What can a binder do with a serine that sits on an exposed loop, small, polar and uncharged? That serine belongs to the target, a lipocalin-like domain-containing protein from Fulvivirga, and the binder is a small helical protein of 94 residues.

Target sequence: MDSEKPNSEAEQKIKEWRLVQMSGSLKGSETTGNDMAWQETISLKPDGTFLKTRIQDNQTQKATGTYQYVNLSDGEYLELTHKVQSDLVASCTSATKELLRVDNKNRLIGTWQICDGPGLEYESAEDLH

Starting binder sequence: SLIEEVKEILSKSLDEQAKVFEELYKKGQLYQVATAVLEYAFQSEEYDEVILEFLENLEKFLEENKPDDPEAKAMIKVIRKTKRRLRRRIRRKQ

Modelled complex:
């Protein structure tokens, strides 16, 4: 069987987003790095699935599901559809779906703030240096 | 632009706006559009009056046509909070 492709192509197609900033409702409430309440990544795989990994209080939580890009007239969004409801669904209007804006600076910006959730900003792994 | 699309919807009669909302709902896109408009209002104060009108009409649609949908109920709560914020911001600008 020679159908197995080397991991390098899968890795070239995987897009990894890392949480780099959290914010609350108060001015100056932004935290970064180790000061953030948790650490988190969102990995987008070429098969159309995602893995969200959150590390909080020395505990690792994982969520999976599917993703799609949505083009609205103000720009591009990433929609995550979680397989099951969990605390990792960063949304207040859906038990399983969250929508993140794709910034022209290669950032994802969550939309949970519209209902008083924390502001969550992610950068691609290449931009974390 | 999102704001131009909102203005186009608002230029229609209320009955025609409701038809647009129902079509988006059936396509699974109403949540996406609503979230984008709410996010715009969170990030900018430029078109508060336009957005307020859109949200009033969207709230009415959801209340009248989707009363038993849990996602519509949750969205209505966010819309109401946002409308209060927008009304406050509009008054400050006058």
């Amino acid at each position: 069987m020679d159908s197995e492709k080397p991991n390098s192509e899968a890795e070239q197609k995987i897009k990894e987003w890392r949480l780099v900033q959290m914010s609350g409702s108060l001015k100056g409430s932004e935290t970064t790095g180790n000061d953030m309440a948790w650490q988190e990544t969102i990995s987008l795989k070429p098969d159309g699935t995602f893995l969200k990994t959150r590390i909080q209080d020395n505990q690792t939580q994982k969520a999976t599901g599917t993703y799609q890009y949505v083009n609205l007239s103000d720009g591009e969004y990433l929609e995550l559809t979680h397989k099951v409801q969990s605390d990792l669904v960063a949304s207040c209007t859906s038990a399983t779906k969250e929508l993140l804006r794709v910034d022209n600076k290669n950032r994802l910006i969550g939309t949970w703030q519209i209902c008083d959730g924390p502001g969550l900003e992610y950068e691609s792994a290449e931009d974390l240096h | 632009s999102l704001i131009e699309e909102v203005k186009e919807i608002l230029s229609k009669s209320l009955d025609e706006q409701a038809k647009v909302f129902e079509e988006l709902y059936k396509k699974g896109q109403l949540y996406q559009v609503a979230t984008a408009v709410l996010e715009y209002a969170f990030q900018s104060e430029e078109y508060d009056e336009v957005i307020l009108e859109f949200l009033e009409n969207l709230e009415k649609f959801l209340e009248e046509n989707k009363p038993d949908d849990p996602e519509a109920k949750a969205m209505i709560k966010v819309i109401r909070k946002t409308k209060r914020r927008l009304r406050r911001r509009i008054r400050r600008k006058q």

The serine is Ser73. In the starting design, the backbones of the binder's Ser1 and Leu2 hydrogen-bond to it, and so does Glu5. Beside it lies the target's Asp74, an acid. Further along come greasy strand residues such as Val70, Leu72 and Leu99, then Thr93 and Ser94 on a loop, then Ile114 and Cys115 on a short helix, with Asp116 just beyond. Helix 3 of the binder covers the middle of this site, and helix 5 covers the far side. All the structures and binding effects described here are calculated, and none has been measured at the bench.

What happens if two neighbours on the binder's helix 3 both grow, Thr35 to His and Ala36 to Met, as T35H/A36M? Computed binding goes down, and the starting design remains the current lead. His35 keeps Thr35's contacts with the target's Leu99 and Thr111, and Met36 gains packing on Leu72, which Ala36 only grazed. Elsewhere, though, Leu2 and Glu5 lose their hydrogen bonds to Ser73. That lost polar contact may outweigh the new greasy one, but the round cannot say which mutation is responsible.

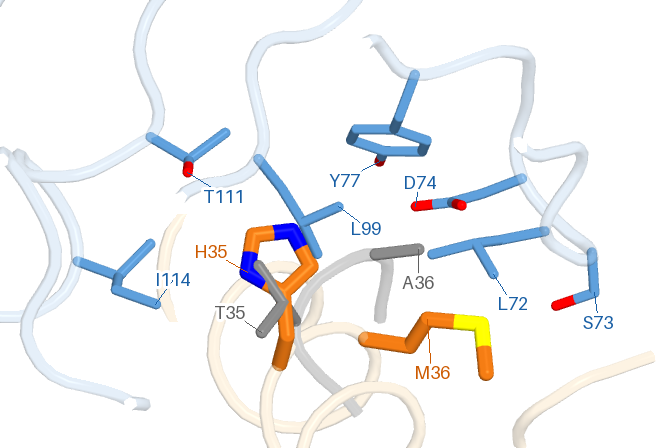
T35H/A36M in close-up, old side chains gray and new ones orange, with the target's Leu72, Ser73, Asp74, Tyr77, Leu99, Thr111 and Ile114 in blue. Dashes in these pictures mark polar contacts in a single prediction; the discussion ignores those that don't recur across predictions.

Does Glu5, on helix 1 of the binder, need its full length and charge, or will the shorter, neutral Asn do in E5N? The mutation comes out behind in the prediction, so Glu5 stays. Glu5 both hydrogen-bonds to the target's Ser73 and packs against it; Asn5 keeps the hydrogen bond but not the packing. A likely reason is that the shorter side chain covers the serine less well.

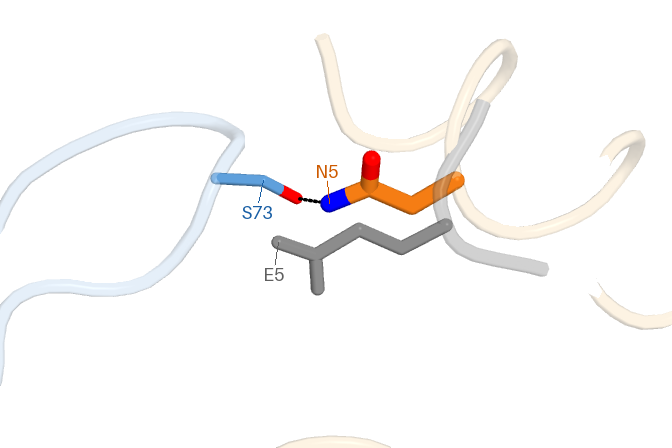
E5N in close-up beside the target's Ser73.

On helix 5, Val78 faces the target's Thr93, Ile114 and Cys115. What does one more carbon do there, in V78I? It brings a predicted loss, and the lead is unchanged. Ile78 holds every one of those contacts and adds Cys92, so the contact list alone does not explain the result. Perhaps the larger side chain is a tighter fit than the site easily allows.

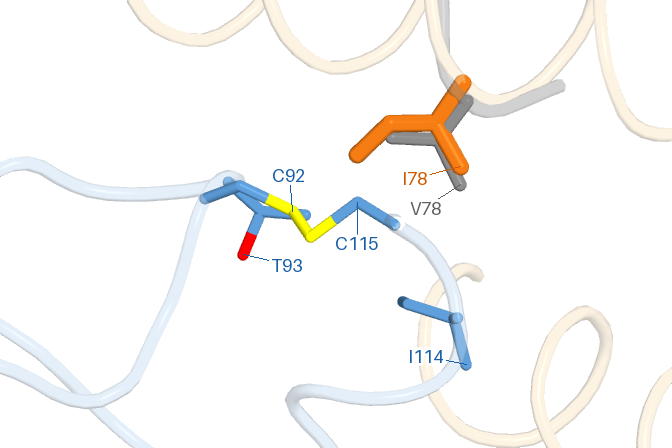
V78I in close-up, with the target's Cys92, Thr93, Ile114 and Cys115.

Leu2 opens helix 1. Can a large aromatic ring take its place, as L2Y? Computed binding goes down sharply, and Leu2 is kept. In the lead, this residue's backbone hydrogen-bonds to the target's Ser73 while its side chain packs on Asp74. The model cannot place Tyr2 reliably, so there are no trustworthy new contacts to compare, and the cause stays open.

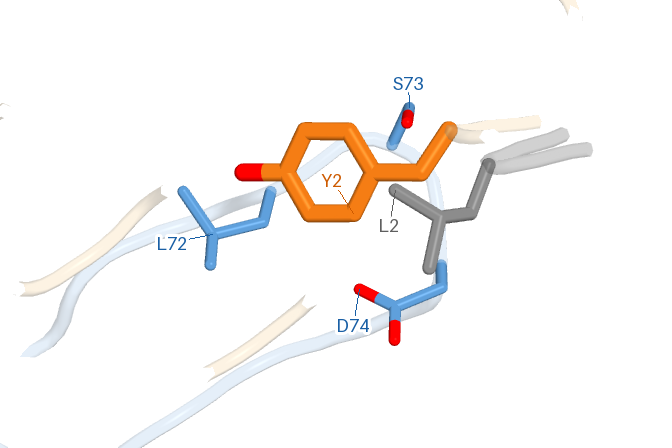
L2Y in close-up, near the target's Leu72, Ser73 and Asp74.

Suppose helix 3 is given a new polar pattern: Gln32 to Asn, Ala36 to Glu and Glu39 to Arg, together Q32N/A36E/E39R. Where does that leave the design? Roughly level with the current lead in the prediction, so nothing is carried forward. Asn32 keeps the hydrogen bond to the target's Glu79 but trades packing on Val70 and Glu79 for Leu72 and Leu99. Glu36 hydrogen-bonds to the backbone of Ser73 and Asp74, yet its negative charge sits close to Asp74's. Arg39 forms a salt bridge with Asp74 but lies near another positive charge, Arg101. Attraction and repulsion may roughly cancel.

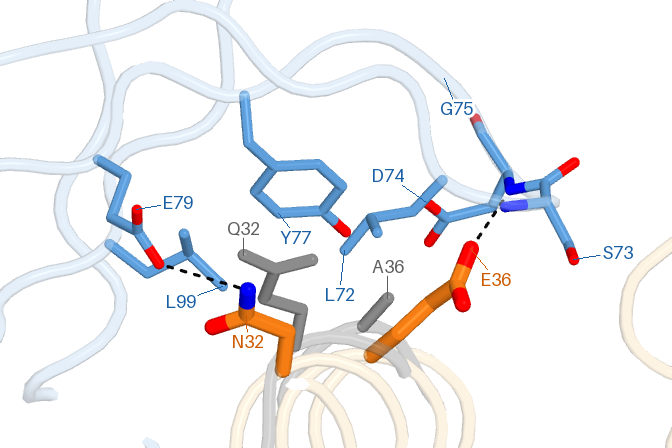
Q32N and A36E in close-up, with the target's Leu72, Ser73, Asp74, Gly75, Tyr77, Glu79 and Leu99.

Ala36 only grazes the target's Leu72 and Tyr77. Is there room to fill with an aromatic side chain, in A36Y? The prediction answers with a large loss, and Ala36 remains. Tyr36 has no dependable modelled position, so its contacts cannot be read. One plausible inference is that so large a residue does not fit where alanine sits close to the target.

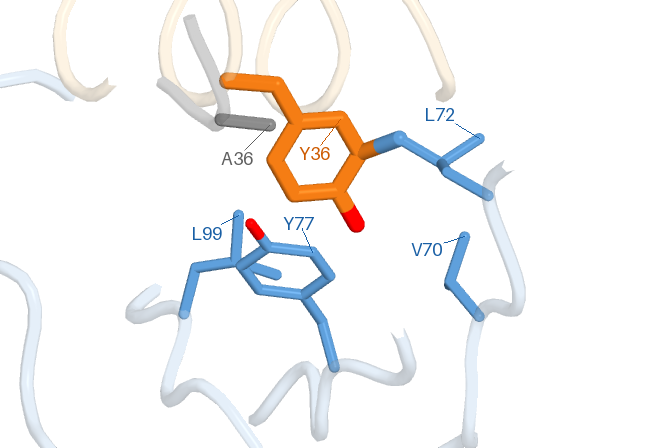
A36Y in close-up, near the target's Val70, Leu72, Tyr77 and Leu99.

Now two changes on helix 3: Gln32 becomes His and Phe42 becomes Leu, written Q32H/F42L. Does the pair help? It comes out ahead in the prediction, and both mutations enter the current lead. His32 keeps the hydrogen bond to the target's Glu79 and the packing on Val70, and adds Leu72 and Leu99. Leu42 still packs on Gln113 and now touches Ile114. The wider greasy contact may account for the gain, though the two mutations are never separated.

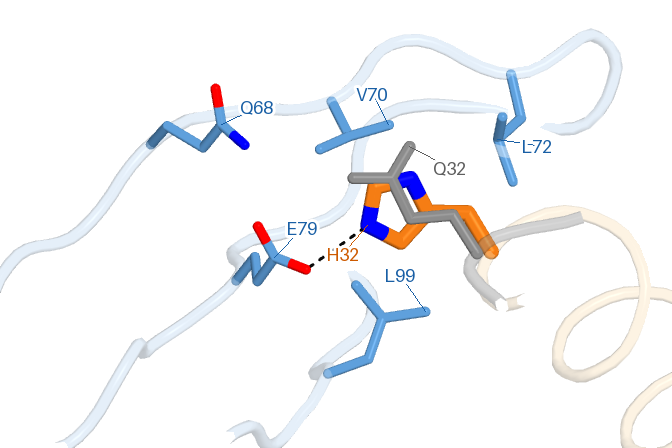
Q32H in close-up, with the target's Gln68, Val70, Leu72, Glu79 and Leu99.

What if Leu2 turns polar while Ala74, on helix 5, turns large and aromatic, as L2N/A74F? Computed binding falls a long way, and the lead holds. Asn2 still packs on the target's Asp74 and hydrogen-bonds to both Ser73 and Asp74, while Phe74 reaches beyond Thr93 to Cys92, Ser94 and Ala95. More contacts, then, but a worse result. The bulk of Phe74 may disturb the fit, but the pairing leaves that unproven.

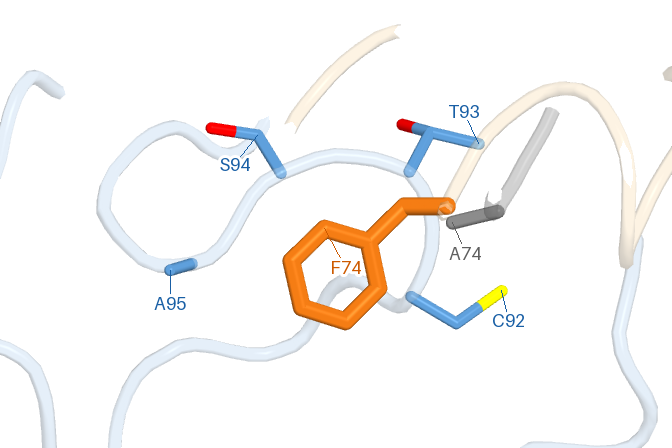
A74F in close-up, with the target's Cys92, Thr93, Ser94 and Ala95.

Three mutations arrive together in S1N/L2S/V78L: two polar residues at the start of the binder, and a leucine for Val78 on helix 5. Which way does it go? Far down in the prediction, so none is kept. Asn1, like Ser1 in the lead, merely brushes the target's Ser73. Ser2 gives up Leu2's backbone hydrogen bond to Ser73 and its packing on Asp74. Leu78 keeps Ile114 and adds Cys115. The weakened hold at position 2 is a reasonable suspect, not an isolated one.

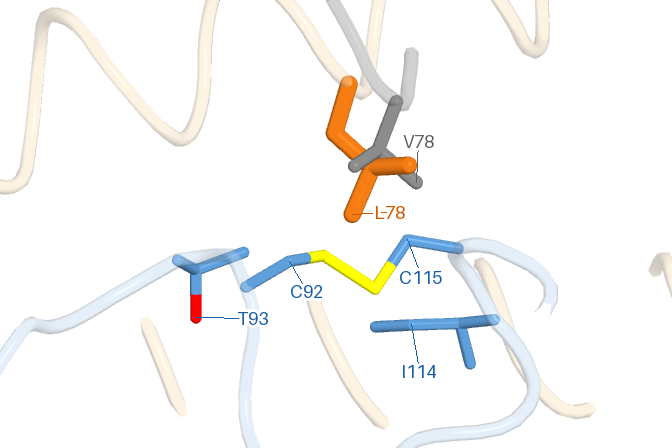
V78L in close-up, with the target's Cys92, Thr93, Ile114 and Cys115.

In the lead, Glu39 on helix 3 only skims the target's Gly110, Thr111 and Ile114. What would a broad aromatic residue do there, in E39W? It gives a predicted gain, and Trp39 joins the current lead. It packs on Arg101, Ile109, Thr111, Gln113 and Ile114. This mutation stands alone, so the credit is its own, and the likely reason is the large, mostly greasy surface that tryptophan brings.

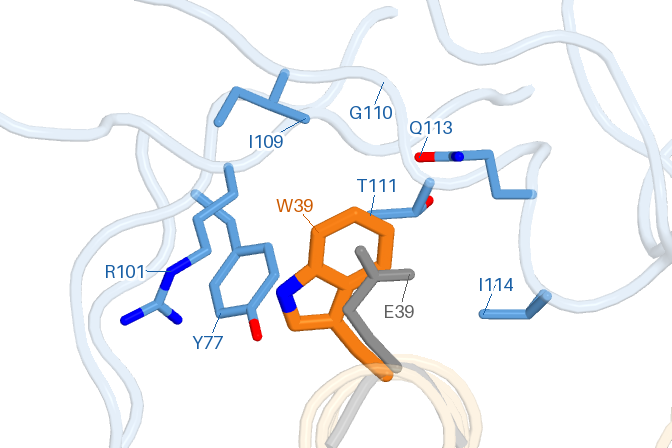
E39W in close-up, with the target's Tyr77, Arg101, Ile109, Gly110, Thr111, Gln113 and Ile114.

Does a residue away from the interface matter? Take Asn65 on helix 4 and make it His, N65H. Computed binding hardly moves, and the lead stays put. Neither the old side chain nor the new one makes a steady contact with the target, which fits the lack of change.

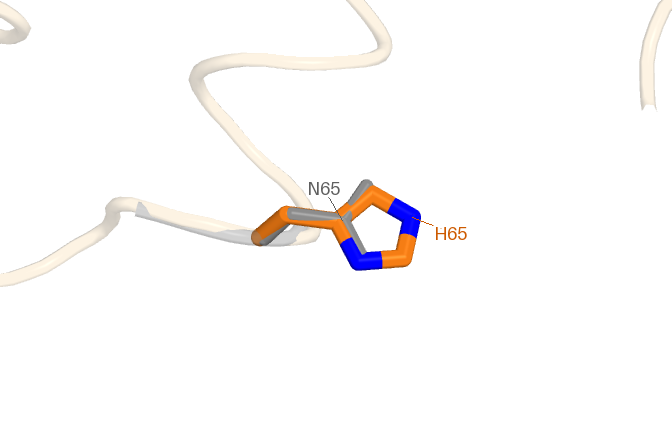
N65H in close-up, with no target residue near enough to be drawn.

Back on helix 3, Thr35 becomes Ile and Tyr40 becomes His, while Glu59 on helix 4 becomes Gln: T35I/Y40H/E59Q. Is that an improvement? The prediction puts it ahead, and all three mutations join the lead. Ile35 keeps the target's Leu99 and Thr111 and adds Ile114. Positions 40 and 59 have no steady target contact before or after. Ile35's extra greasy packing is therefore the likeliest source of the gain, but nothing tests it alone.

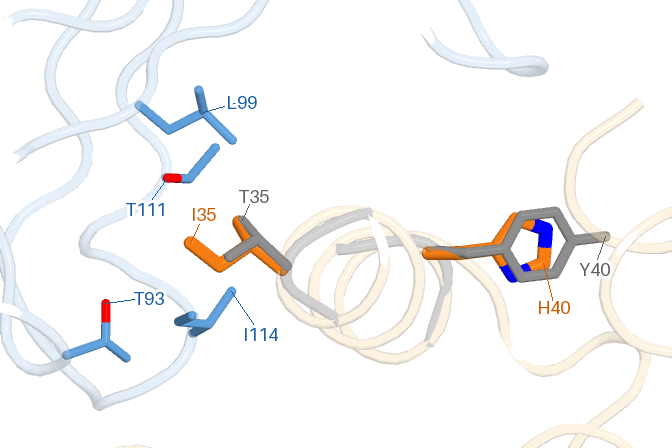
T35I and Y40H in close-up, with the target's Thr93, Leu99, Thr111 and Ile114.

If isoleucine sits at 35, would a phenylalanine do as well, with Leu2 changed to Ile in the same round, L2I/I35F? Computed binding drops heavily, and the lead is kept. Ile2 preserves Leu2's contacts with the target's Ser73 and Asp74. Phe35 holds Leu99 and Ile114 and gains Thr93 but gives up Thr111, and His32 no longer packs on Glu79. The ring may fit less well, though two mutations share the blame.

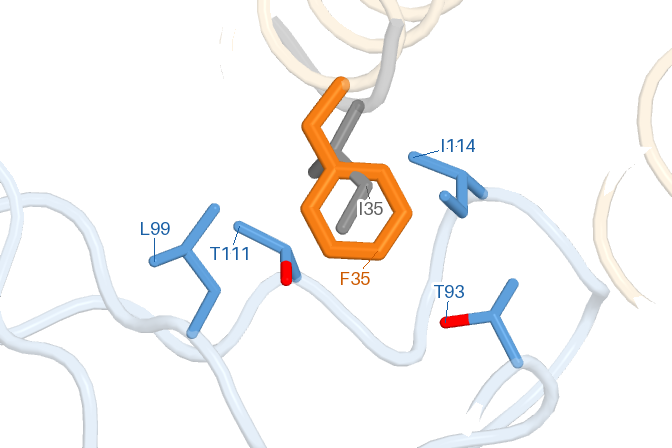
I35F in close-up, with the target's Thr93, Leu99, Thr111 and Ile114.

Consider S1Y/A74Y/K81D: tyrosines at position 1 and at position 74 on helix 5, and an acid in place of Lys81, also on helix 5. What follows? A predicted loss, and no change to the lead. Tyr1 still only brushes the target's Ser73, and Tyr74 adds Ser94 and Ala95 to Thr93. Lys81, however, forms a salt bridge with the target's Asp116, and Asp81 makes no steady contact. Swapping an attracting charge for a like one probably hurts, but the share of each mutation is unknown.

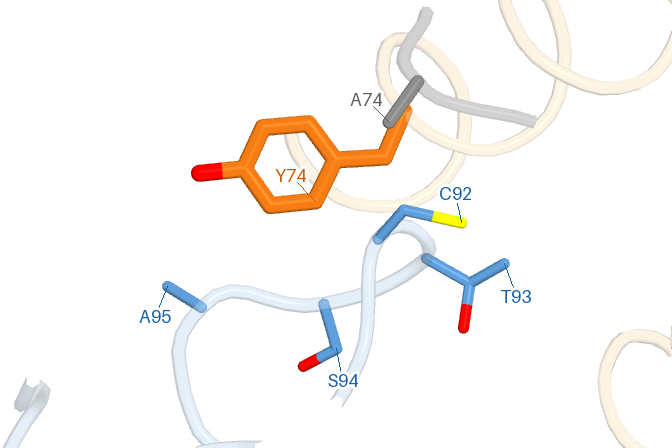
A74Y in close-up, with the target's Cys92, Thr93, Ser94 and Ala95.

And E5R/A36E/A74V, touching helices 1, 3 and 5 at once? It falls far behind in the prediction, and the lead stands. Arg5 loses Glu5's hydrogen bond to the target's Ser73. Glu36 bonds to the backbone of Ser73 and Asp74 but again sets its negative charge near Asp74. Val74 only grazes Cys92 and Thr93, where Ala74 packs on Thr93. Leu2 also loses its backbone hydrogen bond. The disrupted contacts around Ser73 may be the main cost, but no mutation is isolated.

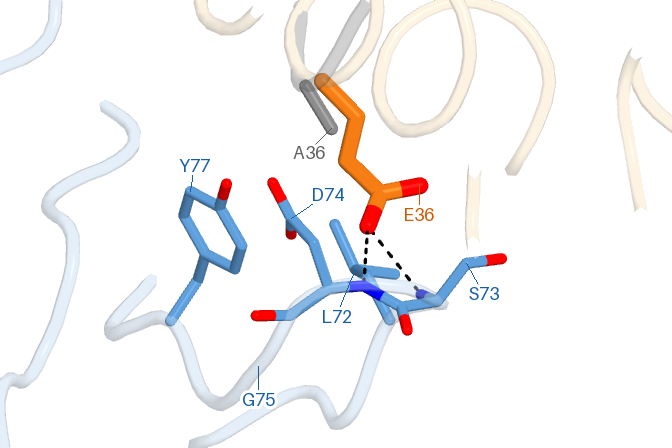
A36E in close-up, with the target's Leu72, Ser73, Asp74, Gly75 and Tyr77.

Glu71 on helix 5 hydrogen-bonds to the target's Ser94 and packs on it. Can the same charge sit on a shorter side chain, in E71D? The prediction shows next to no difference, so Glu71 stays. Asp71 keeps the packing but loses the hydrogen bond, which suggests that this bond adds little to the computed result.

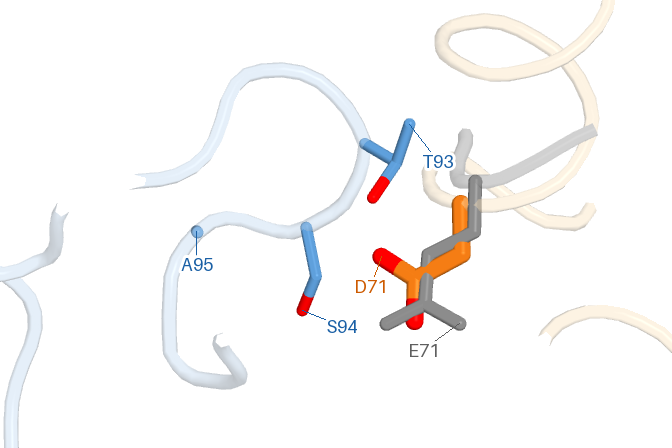
E71D in close-up, with the target's Thr93, Ser94 and Ala95.

So which design finishes on top? It is the lead formed by Q32H/F42L, then E39W, then T35I/Y40H/E59Q, and its computed binding is far ahead of the starting design's.

Final binder sequence: SLIEEVKEILSKSLDEQAKVFEELYKKGQLYHVAIAVLWHALQSEEYDEVILEFLENLQKFLEENKPDDPEAKAMIKVIRKTKRRLRRRIRRKQ

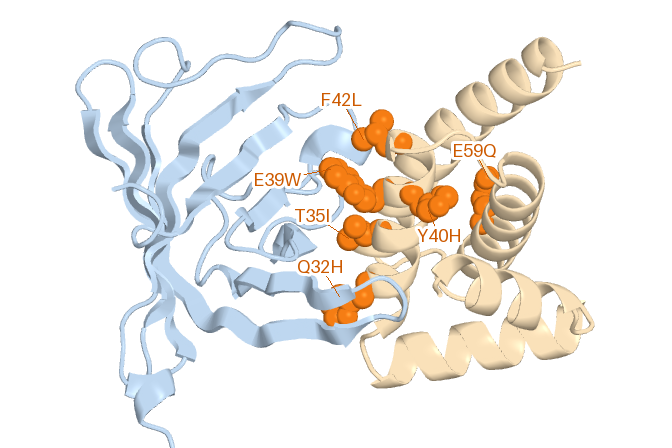
The whole final complex, target pale blue and binder pale orange, with the side chains that differ from the start shown as orange spheres.

What does this target want from a binder? The predictions favor a greasy face on helix 3, set against Leu99, Thr111 and Ile114. Trp39 has the clearest support, since it gains on its own. Ile35 and Leu42 fit the same pattern, and His32 adds a hydrogen bond to Glu79, but these three arrive in company, so their separate worth is unsettled. Ala36 is best left small: tyrosine there is costly by itself, and neither methionine nor glutamate appears in a round that gains.

Around Ser73, the predictions favor Leu2 and Glu5. Tyrosine at 2 and asparagine at 5 each lose alone, and the other replacements at these positions all sit in losing combinations. On helix 5, Val78 is preferred to the larger isoleucine, while Ala74 and Lys81 are sensible to keep, Lys81 for its charge opposite Asp116, although their replacements are tested only in groups. Position 71 accepts either acid. What the predictions advise against is bulk where the fit is already close, negative charge beside Asp74 or Asp116, and the assumption that more contacts must mean better binding.